Designing a minibinder against a Eubacteriales adenine methyltransferase

The target is an adenine methyltransferase from Eubacteriales.

Target sequence: MQIDIFSTENKYNVIYADPPWKFGSKEVQKYGGKRFRPLEKVYSTEKSADMEQWDVKRIADENCAIFMWSTDAHIKEAVKLMEAWGFKYVTIAFIWAKTTKNGKQISNLGAWTMKNCEICLFGTKGTMLKYKKSNSVKQLFYAERREHSRKPNCVREFINELFGDIPKIELFAREEIDGWDSWGDEVGIFDAQGAVE

Starting binder: SLLDRYDAYMEKFEDEVNSNEQLAALMIRFFIDEVGVKSVEEFERKVAEFLYYNDGSLTLEEIDFLVDYMVENGARERLRRKQ

Backbone model:
């Protein structure tokens, strides 16, 4: 169900988030070429600082886990964000090794190492160990790369396996998924009924 | 989609991709020959956008370096030859 996180009285034991570390494609097209980079840097820094002021703690149960996607470029900002929201950084929950549709590992262009993965950080508030339902969810997984920086759907199923049927919300959600509440400006962007934001 | 076309293109040359230099050369060929980019300015913009949105792991400084590298190490000359 779509939720307004600033007004709801709901409490969640799991928060799953893919924060908007980067400009949208419309903003990128607007600036063109090298001028894009100075403006994006300012935007990214201001956005992170603004999000740190959000009272996400209010929707977190006394026992709550956060799963937060980060880019390699924004790891420091992601740890800082979850700490500002009242979570202690614990570990990397997932490493997504990107593949083609045929299952072969992608190696992408990099300035240093060749790039081929993304990471999902894990943090906690209170005690989450009593909610763990599985000891066999693996950190490293292979999944096909998707357009628009979409994350693979399987991660929600990994979280469901890890913690079972406890209250869960996705922040910065781009679609509604059964068993998860959702919040985000882009909810329904991939909806076949043509709800457009 | 552009990403699907890119992935298919790179898969055809998978055995040739063992370094960042080789991957950059293939990316230059893809954007100029397959996408049909006509100018250095268009190449810079489209490649920067592609790197930023579809591979997710590069800083702006890294993207700037990589785009400049590709322009000076193949893309400018390839575009000139196609004029």
């Amino acid at each position: 169900m779509q939720i307004d996180i600033f007004s709801t009285e709901n409490k969640y034991n799991v928060i799953y988030a893919d924060p908007p570390w980067k400009f949208g494609s419309k903003e990128v097209q607007k600036y063109g070429g090298k001028r894009f980079r100075p403006l994006e840097k300012v935007y990214s820094t201001e956005k992170s600082a603004d999000m740190e002021q959000w009272d996400v703690k209010r929707i977190a149960d006394e026992n709550c886990a956060i799963f937060m996607w980060s880019t390699d470029a924004h790891i420091k900002e992601a740890v800082k964000l979850m700490e500002a929201w009242g979570f202690k950084y614990v570990t990397i929950a997932f490493i997504w090794a990107k593949t083609t549709k045929n299952g072969k590992q992608i190696s992408n262009l990099g300035a240093w190492t060749m790039k081929n993965c993304e990471i999902c950080l894990f943090g906690t508030k209170g005690t989450m160990l009593k909610y763990k339902k599985s000891n066999s969810v693996k950190q490293l997984f292979y999944a096909e790369r998707r357009e628009h920086s979409r994350k693979p759907n399987c991660v929600r199923e990994f979280i469901n396996e890890l913690f079972g049927d406890i209250p869960k919300i996705e922040l910065f959600a781009r679609e509604e998924i059964d068993g998860w509440d959702s919040w985000g400006d882009e909810v329904g962007i991939f909806d076949a009924q043509g709800a457009v934001e | 989609s552009l990403l699907d076309r890119y992935d298919a293109y790179m898969e055809k040359f998978e055995d040739e991709v063992n370094s960042n230099e080789q991957l950059a050369a293939l990316m230059i060929r893809f954007f100029i020959d397959e996408v049909g980019v006509k100018s250095v300015e268009e190449f810079e913009r489209k490649v920067a956008e592609f790197l930023y949105y579809n591979d997710g792991s590069l800083t702006l400084e890294e993207i700037d370096f990589l785009v400049d590298y590709m322009v000076e190490n193949g893309a400018r000359e390839r575009l000139r030859r196609k004029q």

All structures and binding effects here are computed predictions, not experimental measurements.

1. Should the starting binder, our first template, carry Ser19→Asn/Ala24→Leu/Asp55→Arg/Glu62→Arg, its predicted affinity falls sharply. In the template, Asp55 hydrogen-bonds to target Asn108, Glu62 rests on target Ala111, and the other two positions only graze the target. The new design yields no reliable pose to compare. Swapping acids for arginines may suit this lysine- and arginine-rich surface poorly, but that is an inference.

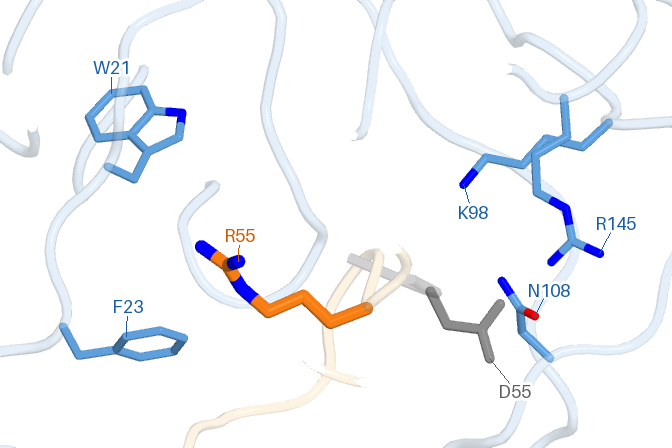
Asp55→Arg near target Lys98, Asn108 and Arg145, with the old side chain gray, the new one orange and target residues blue. Only one of the repeated predictions is pictured each time, with dashes for its possible hydrogen bonds; the description keeps to bonds found in a majority of the models.

2. For the binder carrying Glu11→Asp/Asn18→His/Asp55→Gly/Phe65→His, predicted association is disfavored relative to the template. Position 11 trades a hydrogen bond to target Asn102 for a salt bridge to target Lys104, while position 18 stays marginal. Gly55 has no side chain to bond with target Asn108, and His65 barely reaches target Ala111, where phenylalanine packed. These losses plausibly outweigh the new charge pair.

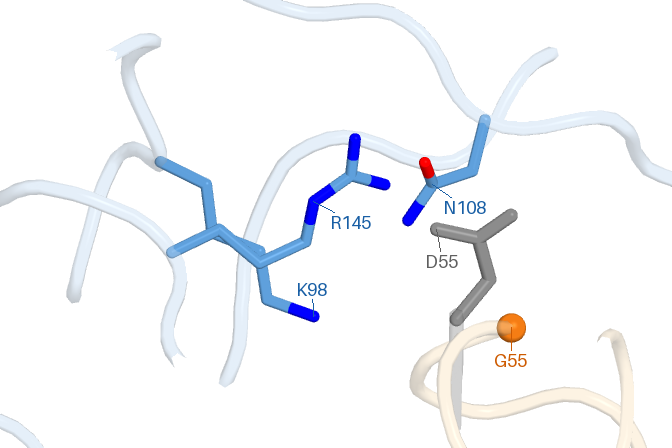
Asp55→Gly with target Lys98, Asn108 and Arg145.

3. The next design, Leu23→Glu/Gly56→Pro, is predicted to bind worse than the template. Glu23 hydrogen-bonds to the backbone of target Leu109 but gives up leucine's packing on target Met114, and Pro56 settles against target Thr71. A charge beside greasy side chains may be costly, as may a stiffer loop.

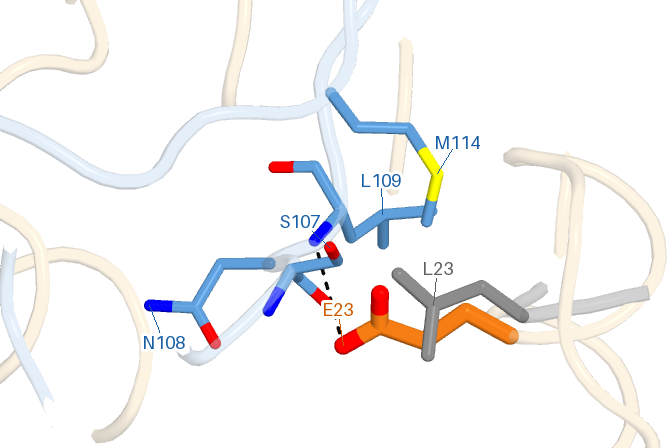
Leu23→Glu with target Asn108, Leu109 and Met114.

4. Against the target, Ser57→Asp/Leu60→Arg performs about on par with the template in the prediction, and the template stays. Asp57 swaps a hydrogen bond to the backbone of target Cys117 for one to target Lys115, and sits near the like-charged target Asp72. Arg60 abandons leucine's packing on target Phe36, Arg37, Glu40 and Lys41. The contacts do not explain why this costs so little.

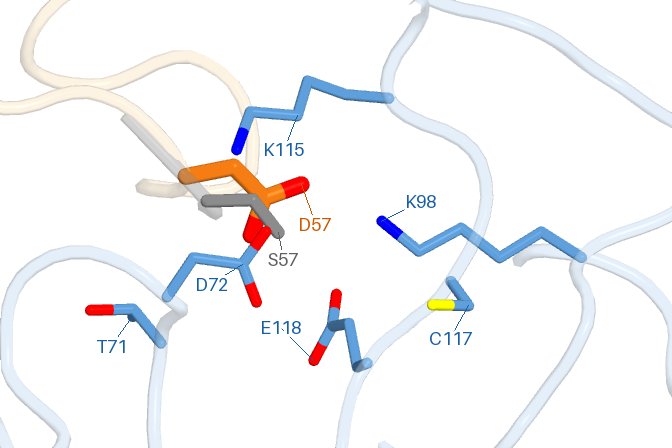
Ser57→Asp with target Asp72, Lys115 and Cys117.

5. With Ser19→Asn/Glu44→Gln/Thr59→Trp/Glu61→Met, modelled binding is weaker than the template's. Trp59 extends packing from target Ala73 to His74, but the uncharged Met61 loses the salt bridge to target Lys41. Positions 19 and 44 contribute little before or after. Binder Asn20 also loses contact with target Gly110 and the Trp112 backbone, which may add to the cost.

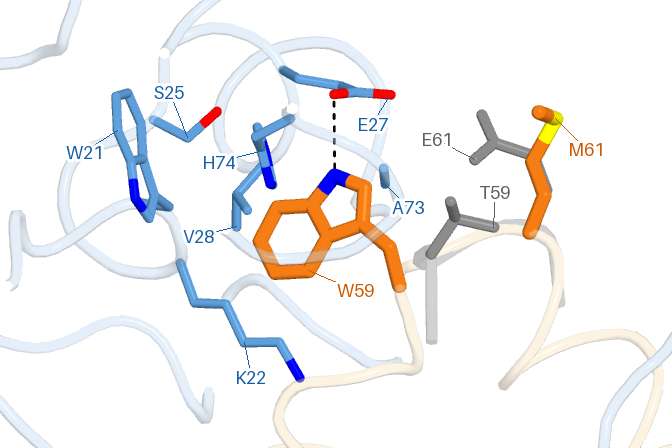
Thr59→Trp/Glu61→Met with target Val28, Ala73 and His74, the old binder laid onto the new pose.

6. Should the binder carry Leu23→Met/Leu60→Asp/Asp64→Glu/Leu66→Trp, its expected affinity drops steeply. Asp60 replaces nonpolar packing with a negative charge near target Glu40, a likely repulsion. Glu64 keeps its charge yet loses the salt bridge to target Arg37, so length may matter. Trp66 bonds to the backbone of target Gly110 but leaves Ala111, and Met23 slips off target Asn108.

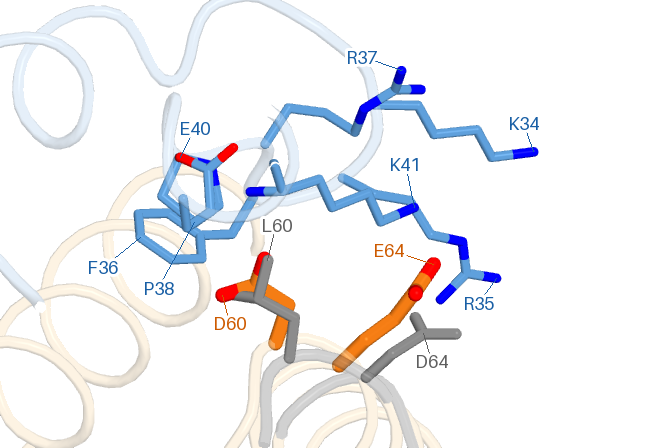
Leu60→Asp/Asp64→Glu with target Arg35, Arg37 and Glu40.

7. For Glu14→Lys/Ser19→Tyr/Tyr53→Trp/Ile63→Val, computed association is strongly disfavored relative to the template. Reversing the charge at position 14 removes the salt bridge to target Lys104. Trp53 still lies against target Gly24, Ser25 and Val28, but loses tyrosine's hydrogen bonds to the backbone of target residues 23 to 25. Tyr19 only brushes the target, and position 63 makes no lasting contact either way.

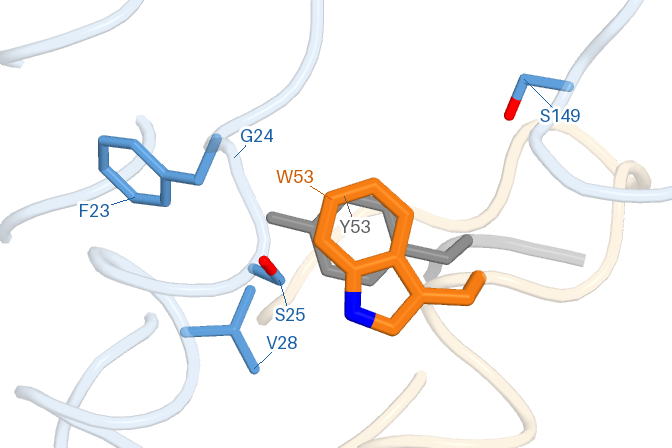
Tyr53→Trp with target Phe23, Gly24, Ser25 and Val28.

8. Leu23→Met/Leu58→Phe is predicted to bind better and becomes the template. Met23 keeps target Asn108 and Leu109 while releasing Met114. Phe58 retains leucine's contact with target Lys115 and also reaches Leu109, plausibly because its ring covers more nonpolar surface. The pose shifts: binder Glu14 takes over from Asp7 in pairing with target Arg145, and binder Asp15 hydrogen-bonds to target Asn102. Neither edit can claim the gain alone.

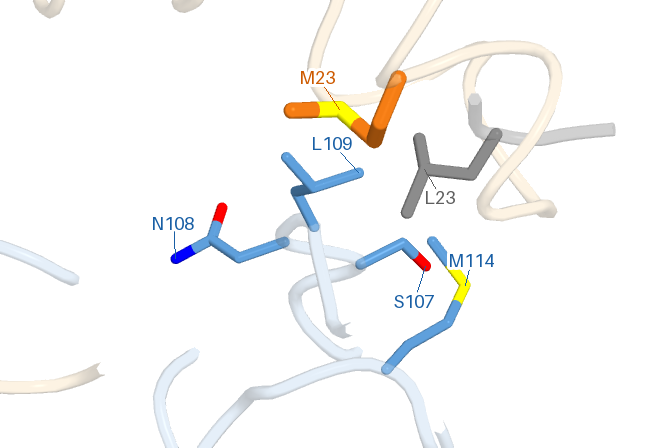
Leu23→Met with target Asn108, Leu109 and Met114.

9. Against the target, Phe58→Trp/Thr59→Tyr performs worse than the new template in the model. Trp58 hydrogen-bonds to the backbone of target Leu109 but no longer packs against that residue. Tyr59 barely meets target Ala73, on which threonine rested. The larger rings seem to fit this loop less snugly.

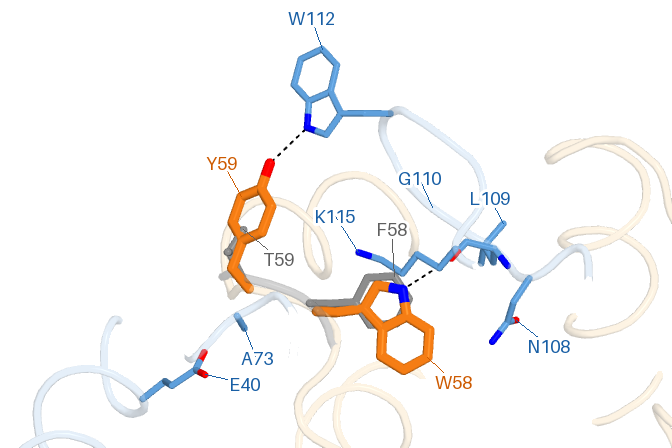
Phe58→Trp/Thr59→Tyr with target Ala73, Leu109 and Lys115.

10. The Arg45→Trp/Tyr53→Trp design is expected to bind about as strongly as the template, which is kept. Trp45 packs on target Arg37, where arginine had no stable partner. Trp53 exchanges tyrosine's hydrogen bond and packing with target Tyr43 for packing on target Lys22 and Val42. Gains and losses may cancel; tryptophan at 53 is evidently tolerable in this setting.

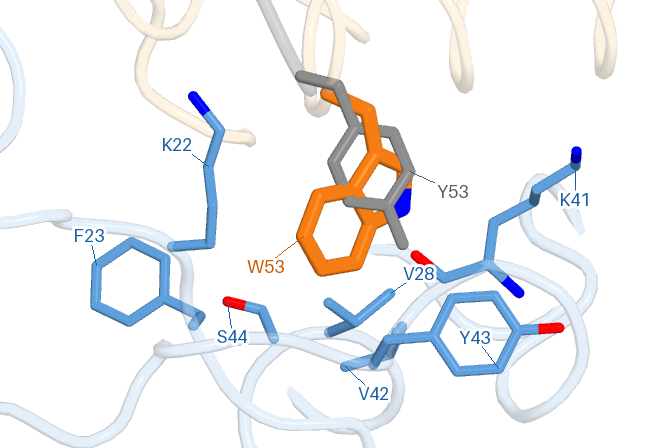
Tyr53→Trp with target Lys22, Val42 and Tyr43.

11. Should the binder carry Ser19→His/Ala24→Lys, its predicted affinity falls sharply. Old and new side chains alike only skim the target, position 19 at Met114 and position 24 around Leu109, so local contacts explain little. The pose shifts, however, and binder Glu14 and Asp15 lose their links to target Thr100, Arg145 and Asn102. Small residues here may help the binder seat properly.

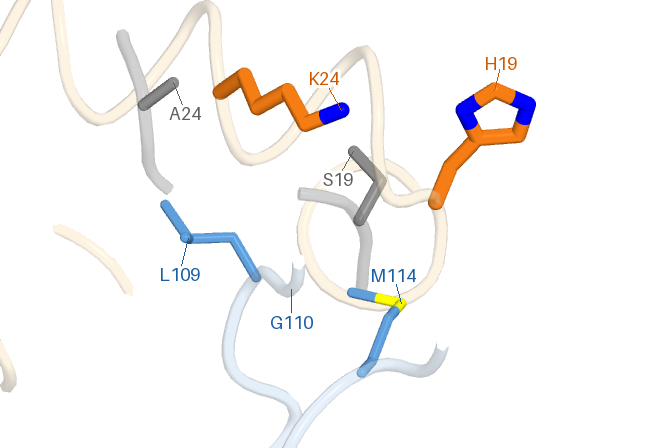
Ser19→His/Ala24→Lys with target Leu109, Gly110 and Met114.

12. For the binder carrying Asn20→Thr/Asn54→Asp/Leu60→Val/Val67→Phe, modelled association is less favorable than the template's. Asn20 hydrogen-bonds to the backbone of target Gly110 and Trp112, and the shorter, branched threonine loses both bonds. Asp54 gains a salt bridge to target Lys26, Val60 moves from target Phe36 to Arg37, and Phe67 makes only glancing contact. The lost asparagine is a plausible cause, though it is not isolated.

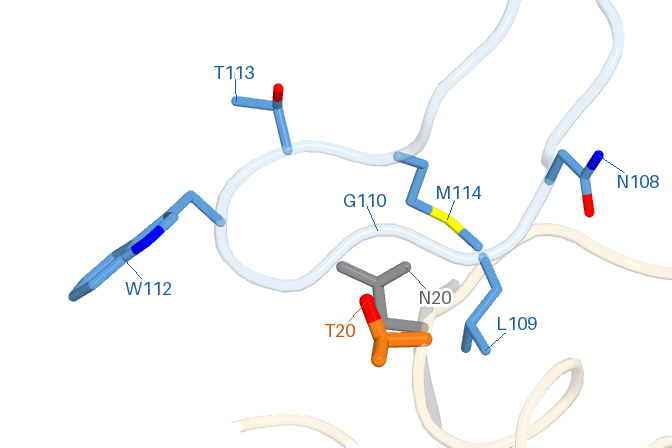
Asn20→Thr with target Gly110, Trp112 and Met114.

13. Asp55→Thr/Asp64→Asn comes out roughly equivalent in predicted binding, leaving the template unchanged. Thr55 drops a hydrogen bond to target Ser149, and Asn64 trades a salt bridge to target Arg35 for packing on target Phe36. Neither acid appears essential here, perhaps because exposed polar contacts compete with water.

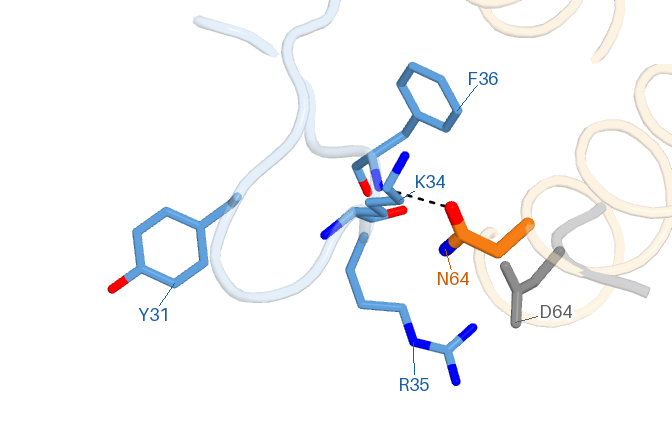
Asp64→Asn with target Lys34, Arg35 and Phe36.

14. Against the target, Glu16→Val/Asn18→Asp/Ala48→Asp/Glu49→Leu is predicted to outperform the template, and replaces it. Where alanine made no lasting contact, Asp48 packs on target Arg35 and Arg37 and forms a salt bridge with the latter. Binder Asp64 and Asp68 also gain salt bridges, to target Arg37 and Lys34 respectively. Positions 16 and 49 stay off the target, and 18 remains peripheral. Acids meeting this basic loop offer the likeliest explanation, although the edits are not tested separately.

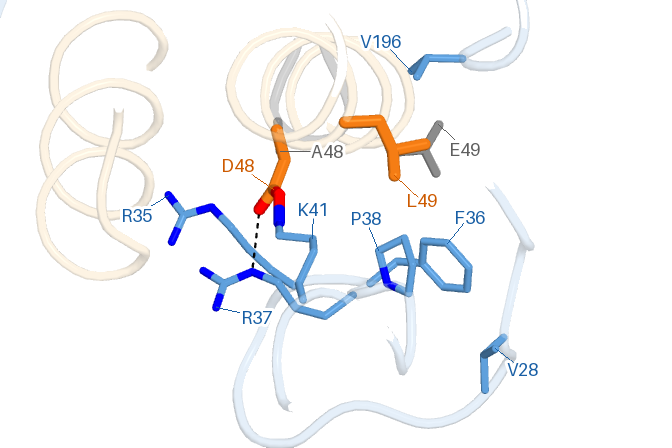
Ala48→Asp/Glu49→Leu with target Arg35, Phe36 and Arg37.

15. With Ser19→Met/Ser57→Tyr, computed binding is much weaker than the template's. Met19, like serine, hardly meets target Met114. Tyr57 turns a faint contact into packing on target Thr71 and hydrogen bonds to target Lys115 and Glu118. Yet binder Asn20 loses its hold on target Gly110 and Trp112, and binder Phe58 leaves target Leu109. Added bulk may buy local contacts by displacing more valuable ones.

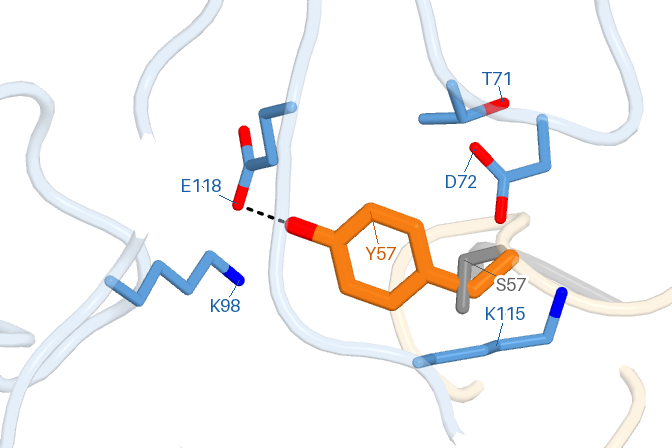
Ser57→Tyr with target Thr71, Lys115 and Glu118.

16. Should the binder carry Asp48→Ala/Leu66→Ala, its expected affinity falls far below the template's. Ala48 touches target Phe36 but cannot form the salt bridge to Arg37. Ala66 keeps only target Leu109 of the Leu109–Ala111 stretch that leucine covered. The pose shifts too, parting binder Glu14 from target Arg145. Both truncations probably cost something, in unknown shares.

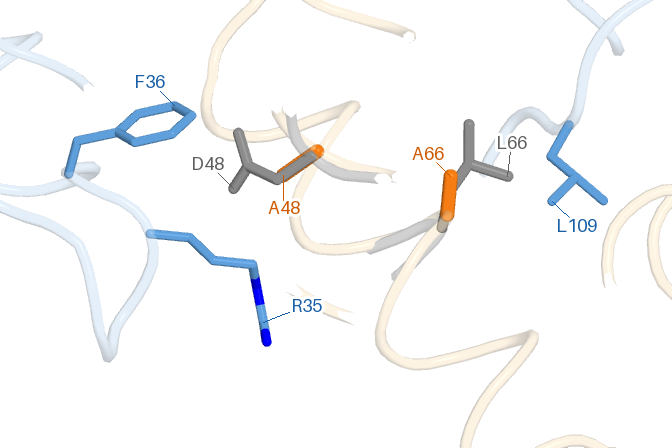
Asp48→Ala/Leu66→Ala with target Arg35, Phe36 and Leu109, the old binder laid onto the new pose.

17. For the binder carrying Asp7→Met/Glu44→Ser, predicted association is disfavored relative to the template. Met7 packs on target Arg145, which aspartate only grazed, while Ser44 loses glutamate's faint contact with target Arg35. Binder Tyr53 also lets go of target Lys22 and Ser25. Removing acids near arginines may weaken longer-range attraction, but the contacts do not settle this.

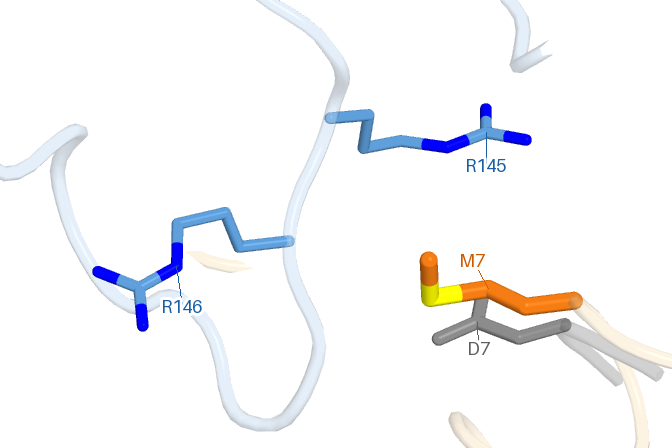
Asp7→Met with target Arg145 and Arg146.

The best binder is design 14, which carries Glu16→Val/Asn18→Asp/Leu23→Met/Ala48→Asp/Glu49→Leu/Leu58→Phe. It is predicted to bind far better than the starting design, and its interface is modelled with confidence.

Final binder: SLLDRYDAYMEKFEDVVDSNEQMAALMIRFFIDEVGVKSVEEFERKVDLFLYYNDGSFTLEEIDFLVDYMVENGARERLRRKQ

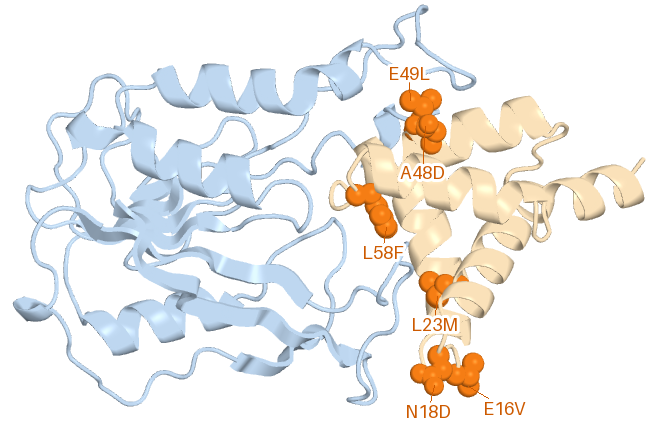
The whole final complex, with the target pale blue, the binder pale orange and side chains that differ from the start as orange spheres.

The predictions favor nonpolar cover for the target's Leu109–Ala111 loop, supplied by binder Met23, Met27, Phe58, Phe65 and Leu66. Beside it they favor asparagine at binder position 20, whose amide can bond to the backbone of target Gly110 and Trp112.

Around this core they favor acids facing the target's basic residues. Binder Asp48, Asp64 and Asp68 meet target Lys34, Arg35 and Arg37, though Asp64 appeared replaceable before Asp48 arrived. Binder Glu11, Glu14 and Glu62 pair with target Lys101, Arg145 and Lys115 respectively, while binder Asp15 hydrogen-bonds to target Thr100 and Asn102.

The predictions argue against enlarging binder Ser19 or Ala24, placing bulky rings at 57 or 59, using tryptophan at 58, putting a charge at 23, replacing Leu66, or turning interface acids into bases. These cautions are inferences, since edits always come in groups. Throughout, a new contact is no guarantee of better predicted binding when established ones are lost elsewhere.